The target is fibrillarin, an rRNA 2'-O-methyltransferase from Thermogymnomonas acidicola. Its site spans helices, strands and loops, with exposed leucines and aromatic rings among charged residues.

Target sequence: MPVYGETFRRSGSRLMREWVARRSKLATAILKGFRGLPAGLGEMLYLGASTGTTVSHLSDIYPRSRIFAVEVALEPFSRLLRLAERRSNIYPVLDDASFPERYSFFLEAPDLIYQDISQRNQVQIFMWNADHFDSVREAIFILKATSINSREKPQRVLERAITEFEGSGWKVLNVIDLSPNARNNYLMHLRR

Starting minibinder, 90 residues: MRRRGFEDFIIVNLILPKDGKLRVDVLFRSKNKKEAEEFIEKLEDVLKDTGIDFKIKVKEVSDDNFDEKRKKFYKEFRDEFREYLRRRRR

This is the structural model for those sequences.
Amino acid sequence: MPVYGETFRRSGSRLMREWVARRSKLATAILKGFRGLPAGLGEMLYLGASTGTTVSHLSDIYPRSRIFAVEVALEPFSRLLRLAERRSNIYPVLDDASFPERYSFFLEAPDLIYQDISQRNQVQIFMWNADHFDSVREAIFILKATSINSREKPQRVLERAITEFEGSGWKVLNVIDLSPNARNNYLMHLRR
Amino acid sequence: MRRRGFEDFIIVNLILPKDGKLRVDVLFRSKNKKEAEEFIEKLEDVLKDTGIDFKIKVKEVSDDNFDEKRKKFYKEFRDEFREYLRRRRR
């Protein structure tokens, strides 16, 4: 079996090793067998971009795609801005992902939602965005179980999230436990 | 799905052109002027730390016509942003 990083040959194997060394949650998932990144896309809506670490890797993978990186916090946003100055396919958006109508005018028809948000209502935030952007047929959702409910076992939080996604028309194609690098976090691959 | 209300007293829109200043347009509701001015001060400090040249344009809007002015603000910014995308050769 080839090394999983080789599936991203556009960035080269050396660049993929640097990506893994930065320990992004997406990189962790890829090392654990995640293969769900689409071969190409026009627009990506990235919710919870923070400083842009994972966004920078997606920018390398999709150099011709527009990546709209939404972040609400000013301090990480400043680092995202500096990244976007150097990467013309990153479009920083300073806003709350809970209100897609406030930033939807930036996008034409996003193909993919990537979400990595710590809020308790993260599943609902996803649903609001998915409802607003009906062009989105695929998503990568980082479930942060402790942020949803710190009193339940993470596996129970995950089970409820799966039920909620599938009850809303989303098929859960894959779930990858991101432990130990990101404890109590799961990458969920969604399609509708 | 039930939609929750959102905080709409301040709106911040940005365009980061390749060869110009970062444009930052801010709209806020007059009754929230103190909160908006505190946020704008923090925003300006953060932007200064980036080392990116920027310009903040601020529009204060009365409570009575906030919804009308907000819609106009979004439309004007949307039109400028779409023109910006065309100029980036993509």

The binder's first helix lies against target Leu74, Ser78 and Leu81, its first strand meets Phe77, Leu94 and Arg102, and its second helix covers Tyr91, Phe105 and Phe106. All structures and outcomes here are computed, not measured. Each trial alters the incumbent, the best design so far, and is compared with it.

Can you estimate whether changing binder Tyr74 to Arg improves, impairs or maintains binding?

Prediction: It likely impairs binding. Tyr74, in the second helix, rests against target Arg102 and Phe105, while arginine keeps only Phe105. A neutral ring probably suits the positive Arg102 better, and new contacts from binder Arg2 do not compensate.

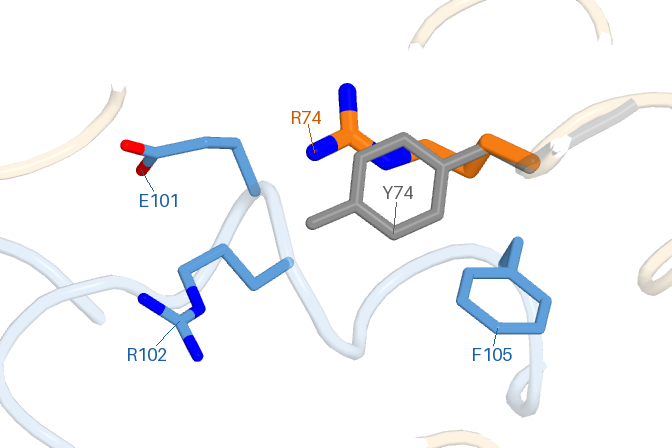
Tyr74 to Arg near target Glu101, Arg102 and Phe105, with the old side chain gray, the new one orange and target residues blue. Throughout, dashed lines are the polar contacts of just the one model drawn; some don't hold up in repeat predictions, and the text doesn't count them.

Does changing binder Leu14 to Val and Ile52 to Leu improve binding, or is it a liability?

Prediction: It's a liability. The shorter strand residue at 14 keeps target Phe77 but loses Leu94, and the reshaped loop residue at 52 loses Leu81. Shape seems to matter even among hydrophobic residues, though either change could be responsible.

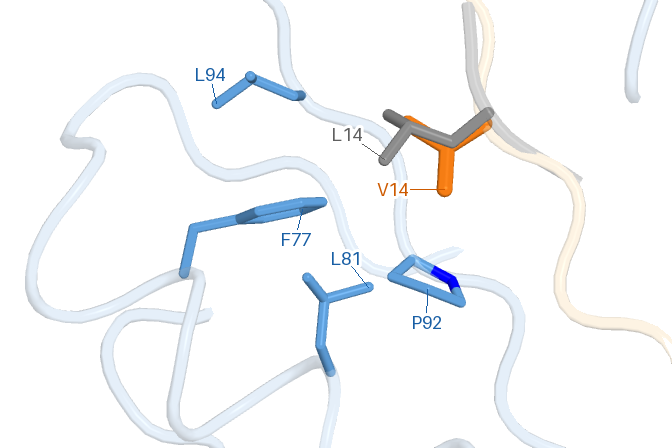
Leu14 to Val near target Phe77, Leu81, Pro92 and Leu94.

Can you tell if changing binder Arg2 to Ala and Ile52 to Glu compromises binding?

Prediction: Yes, severely, and the binder can no longer be placed reliably. Arg2 has no lasting contact in the incumbent, whereas Ile52 lies against target Leu81 and Glu85. A carboxylate between a leucine and another acid is a plausible cause, but it is not tested alone.

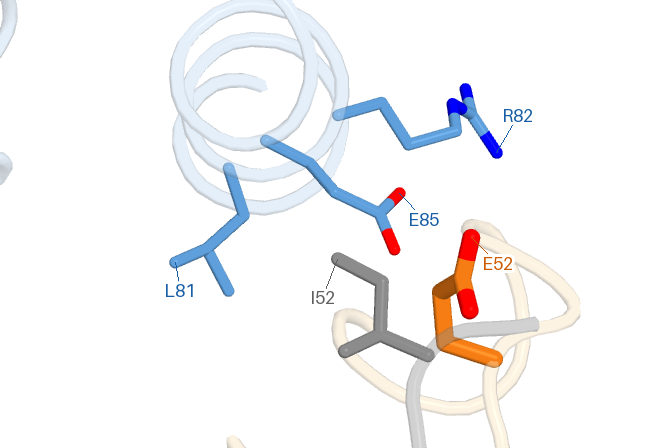
Ile52 to Glu, overlaid on the incumbent's pose, near target Leu81, Arg82 and Glu85.

Would changing binder Arg78 to Trp improve, impair or maintain binding?

Prediction: It likely impairs binding. Arg78, in the second helix, leans on target Phe105. Tryptophan keeps that contact and adds Phe106, so the contacts do not explain the decline.

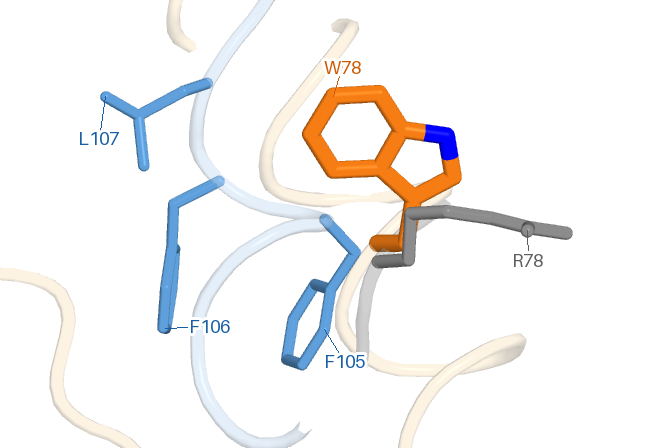
Arg78 to Trp near target Phe105, Phe106 and Leu107.

Is changing binder Arg3 to Val and Val12 to Phe an improvement or a liability?

Prediction: It's a large liability. Loop position 3 gives up its salt bridge to target Glu101, its hydrogen bond to the Ser98 backbone and its contact with Pro100. Strand position 12 trades Leu94 for Phe105, and the backbone of binder Ile10 loses its hydrogen bond to target Arg102. The bulky ring may displace the strand, though the changes cannot be separated.

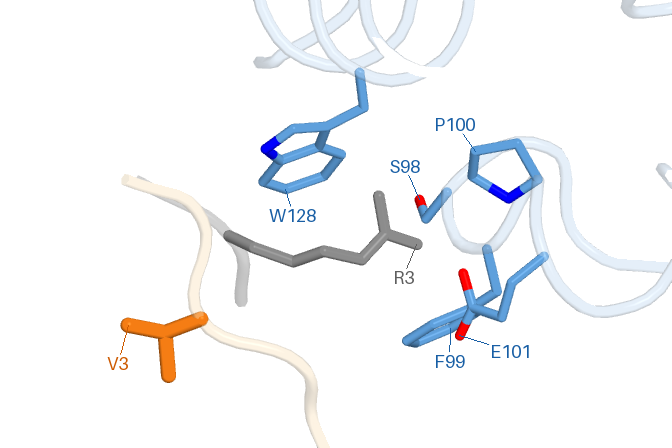
Arg3 to Val near target Ser98, Phe99, Pro100, Glu101 and Trp128.

Does changing binder Phe6 to Asp and Leu14 to Glu compromise binding?

Prediction: Yes, greatly. Loop position 6 loses only glancing contacts. Glu14 touches target Val93 and hydrogen-bonds to the Leu94 backbone, but abandons leucine's packing against Phe77 and Leu94. Binder Ile10 and Val12 lose their contacts too, suggesting that charge on this oily patch unsettles the strand, although Asp6 may contribute.

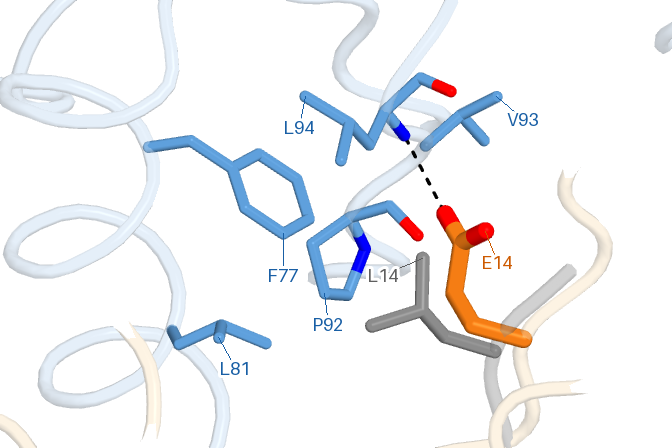
Leu14 to Glu near target Phe77, Val93 and Leu94.

Do you expect changing binder Arg78 to Leu to improve, impair or maintain binding?

Prediction: It likely impairs binding. Leucine still meets target Phe105, but neighboring binder Tyr74 loses target Arg102. Since tryptophan also fares worse, arginine's long, positively charged side chain may suit the Phe105 ring better than a hydrophobic one does.

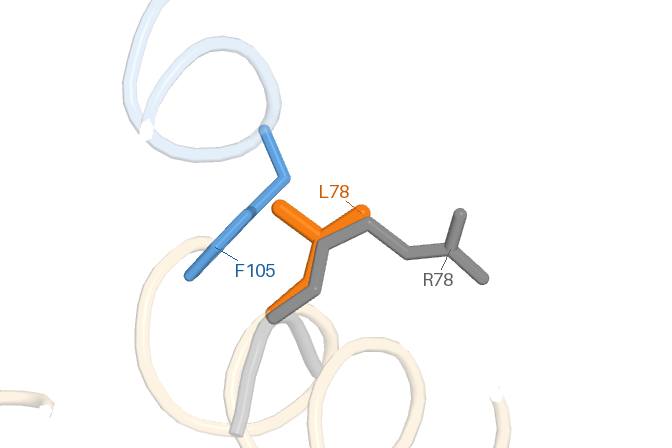
Arg78 to Leu beside target Phe105.

Does changing binder Val12 to Ala improve binding, or is it a liability?

Prediction: It's a large liability. Valine sits against target Leu94, whereas alanine merely grazes Phe106, and the bond from binder Ile10 to target Arg102 disappears. That bond also vanishes in the Phe12 variant, so valine may be the size that seats this strand.

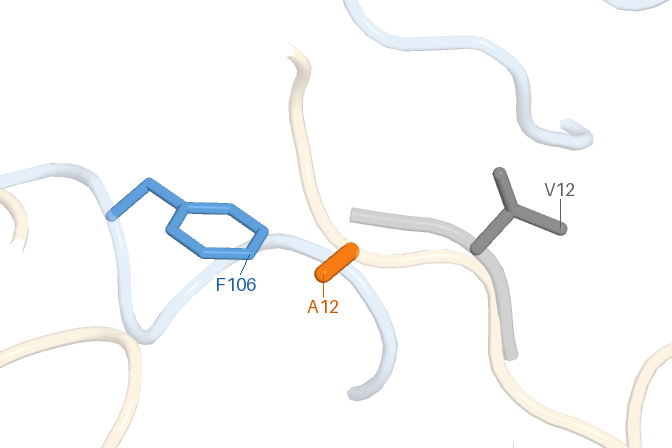
Val12 to Ala near target Phe106, with the old binder overlaid on the new pose.

Is binding compromised by changing binder Arg2 to Met and Phe81 to Leu?

Prediction: Yes, severely. Position 2 has no persistent contact either way. In the second helix, Phe81 nestles among target Phe68, Tyr91 and Phe106; leucine loses Phe68, and binder Phe77 loses target Phe105. The ring probably fills this aromatic cluster better, though its effect is not isolated.

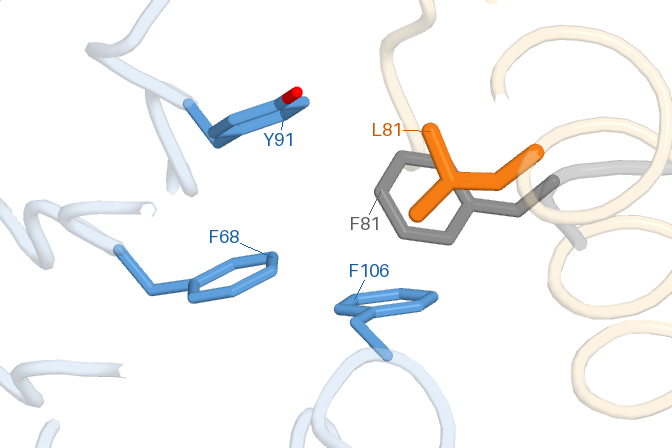
Phe81 to Leu among target Phe68, Tyr91 and Phe106.

Can you estimate whether changing binder Leu16 to Phe and Leu43 to Tyr improves, impairs or maintains binding?

Prediction: It likely impairs binding greatly. Loop position 16 lets go of target Ala84 and Glu85. Tyr43, in the first helix, keeps target Leu74 and adds Phe77 and Leu94, which binder Leu14 and Val12 respectively lose. The larger ring may crowd out the strand, or the lost loop contacts may matter more.

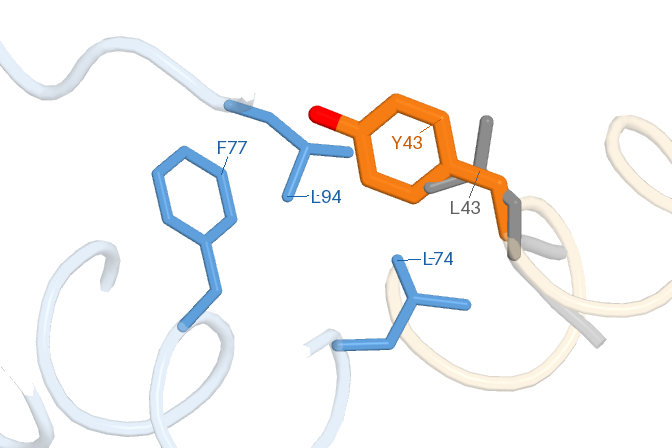
Leu43 to Tyr near target Leu74, Phe77 and Leu94.

Does changing binder Phe6 to Leu and Phe39 to Tyr help binding, or is it a liability?

Prediction: It improves binding, and this variant replaces the starting design as the incumbent. Phe6 only brushes target Phe99 and Arg102, and Leu6 has no regular partner. Tyr39, in the first helix, meets Leu74 just as phenylalanine does. Elsewhere, binder Arg2 gains a salt bridge to target Glu101 and contact with Trp128. The benefit may therefore be indirect, and neither change can take sole credit.

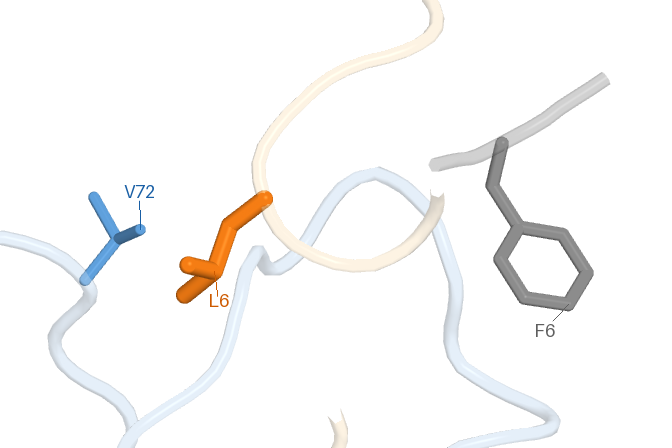
Phe6 to Leu with target Val72, the old binder overlaid on the new pose.

Can you tell if changing binder Ile52 to Asn and Arg88 to Leu compromises binding?

Prediction: Yes, severely, and no dependable bound arrangement emerges. In the incumbent, Ile52 covers target Leu81 and Glu85, while Arg88, late in the second helix, hydrogen-bonds to Ser88 and touches Tyr91. Making the former polar or removing the latter's hydrogen-bonding group could each explain the result.

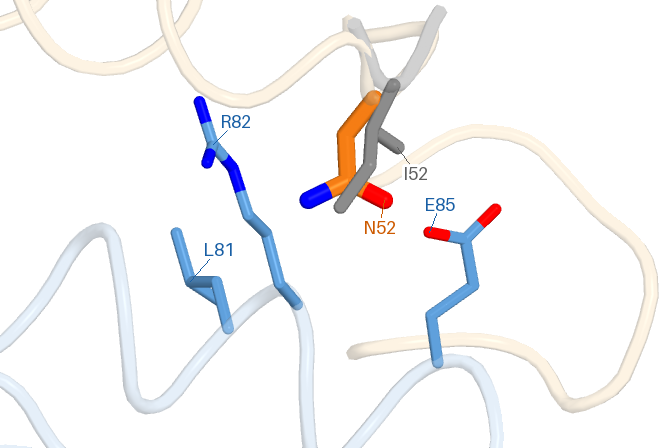
Ile52 to Asn near target Leu81, Arg82 and Glu85.

Would changing binder Tyr74 to Lys improve, impair or maintain binding?

Prediction: It likely impairs binding. In this incumbent, tyrosine contacts target Phe105. Lysine touches Arg102 as well, while binder Leu14 loses target Leu94. As with arginine, a positive chain near Arg102 seems a poor substitute for a ring.

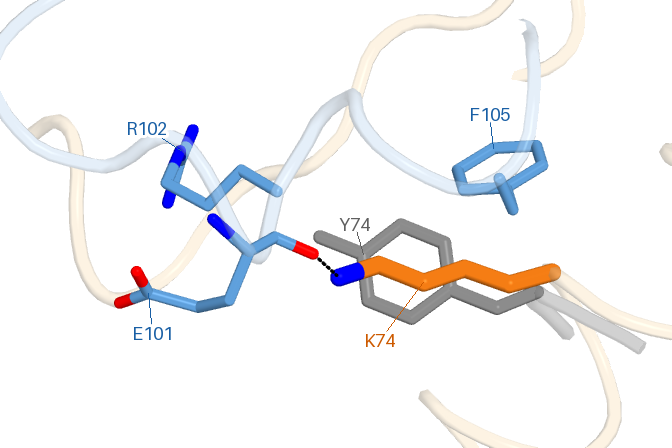
Tyr74 to Lys near target Glu101, Arg102 and Phe105.

Is changing binder Arg3 to Ile and Arg78 to Asp an improvement or a liability?

Prediction: It's a large liability. Arg3 now only skims target Phe99, so isoleucine has little contact to forfeit. The short, negative Asp78 scarcely reaches Phe105, where arginine rests. This fits the earlier preference for Arg78, although Ile3 may share the blame.

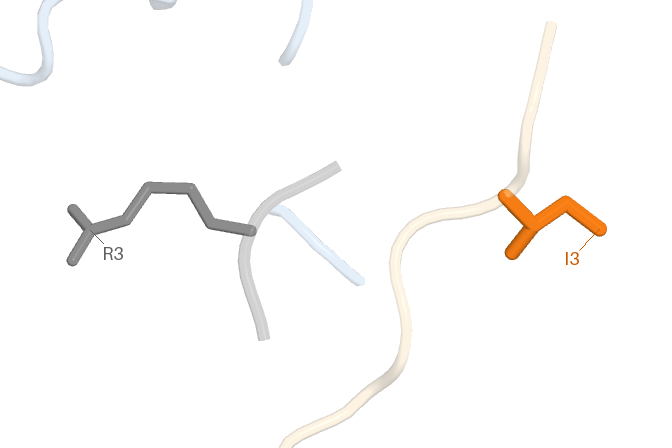
Arg3 to Ile, with the old binder overlaid on the new pose and no target residue close enough to draw.

Does changing binder Asn13 to Leu compromise binding?

Prediction: It doesn't; it is expected to strengthen it, and Leu13 joins Leu6 and Tyr39 in the incumbent. Asparagine, in the first strand, hardly meets target Phe105 and Phe106, whereas leucine settles against both. A nonpolar side chain probably suits these rings better than an amide. Binder Thr50 also gains target Leu81, while binder Leu14 loses Leu94.

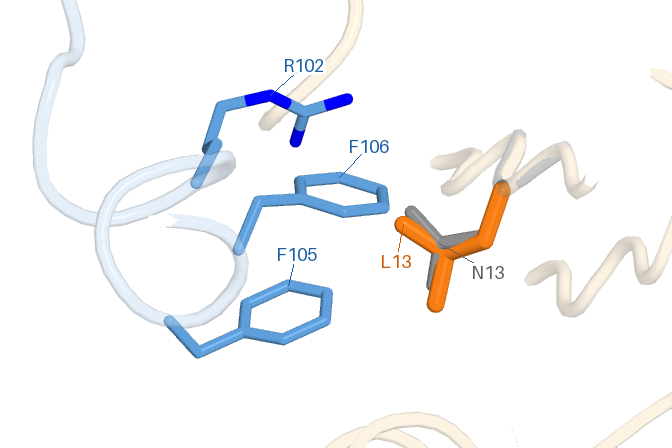
Asn13 to Leu near target Arg102, Phe105 and Phe106.

Do you expect changing binder Glu44 to Lys and Tyr74 to Arg to improve, impair or maintain binding?

Prediction: It likely impairs binding greatly. Position 44, in the first helix, has no stable contact before or after. Arg74 loses tyrosine's hold on target Phe105 and puts positive charge beside Arg102, while binder Ile10 loses its hydrogen bond and Leu13 loses target Phe106. Repulsion fits the earlier trials at 74, but Lys44 may add to the cost.

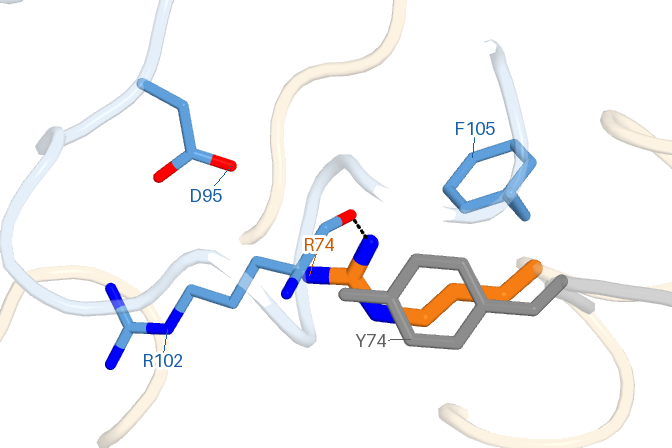
Tyr74 to Arg near target Asp95, Arg102 and Phe105.

The best design overall carries Phe6 to Leu, Asn13 to Leu and Phe39 to Tyr. It is predicted to bind far better than the start, with a confidently modelled interface.

Final sequence: MRRRGLEDFIIVLLILPKDGKLRVDVLFRSKNKKEAEEYIEKLEDVLKDTGIDFKIKVKEVSDDNFDEKRKKFYKEFRDEFREYLRRRRR

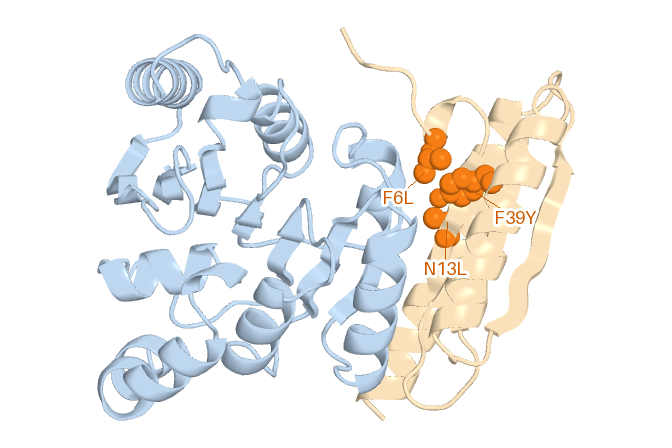
The final complex, with the target pale blue, the binder pale orange and side chains that differ from the start as orange spheres.

The predictions favor closely fitted nonpolar side chains over the target's hydrophobic patches. Binder Leu13, Tyr74, Phe77, Phe81 and Leu85 cover the aromatic patch of target Phe68, Tyr91, Phe105 and Phe106, with arginine preferred at binder position 78. Binder Leu14, Leu22, Tyr39, Val46, Thr50 and Ile52 cover target Leu74, Phe77 and Leu81, while binder Leu16 meets Ala84 and Glu85. Valine is favored at binder position 12, although it has no steady contact in the final model.

The favored design also keeps polar links: binder Arg2 to target Glu101 and Ser98, the binder Ile10 backbone to target Arg102, and binder Arg88 to target Ser88 and Tyr91.

In the binder, the predictions argue against positive charge at 74, alanine at 12, and tryptophan or leucine at 78. Less certainly, because the changes come in pairs, they disfavor polar residues at 14 or 52, a smaller residue at 81, and bulky rings at 12, 16 or 43.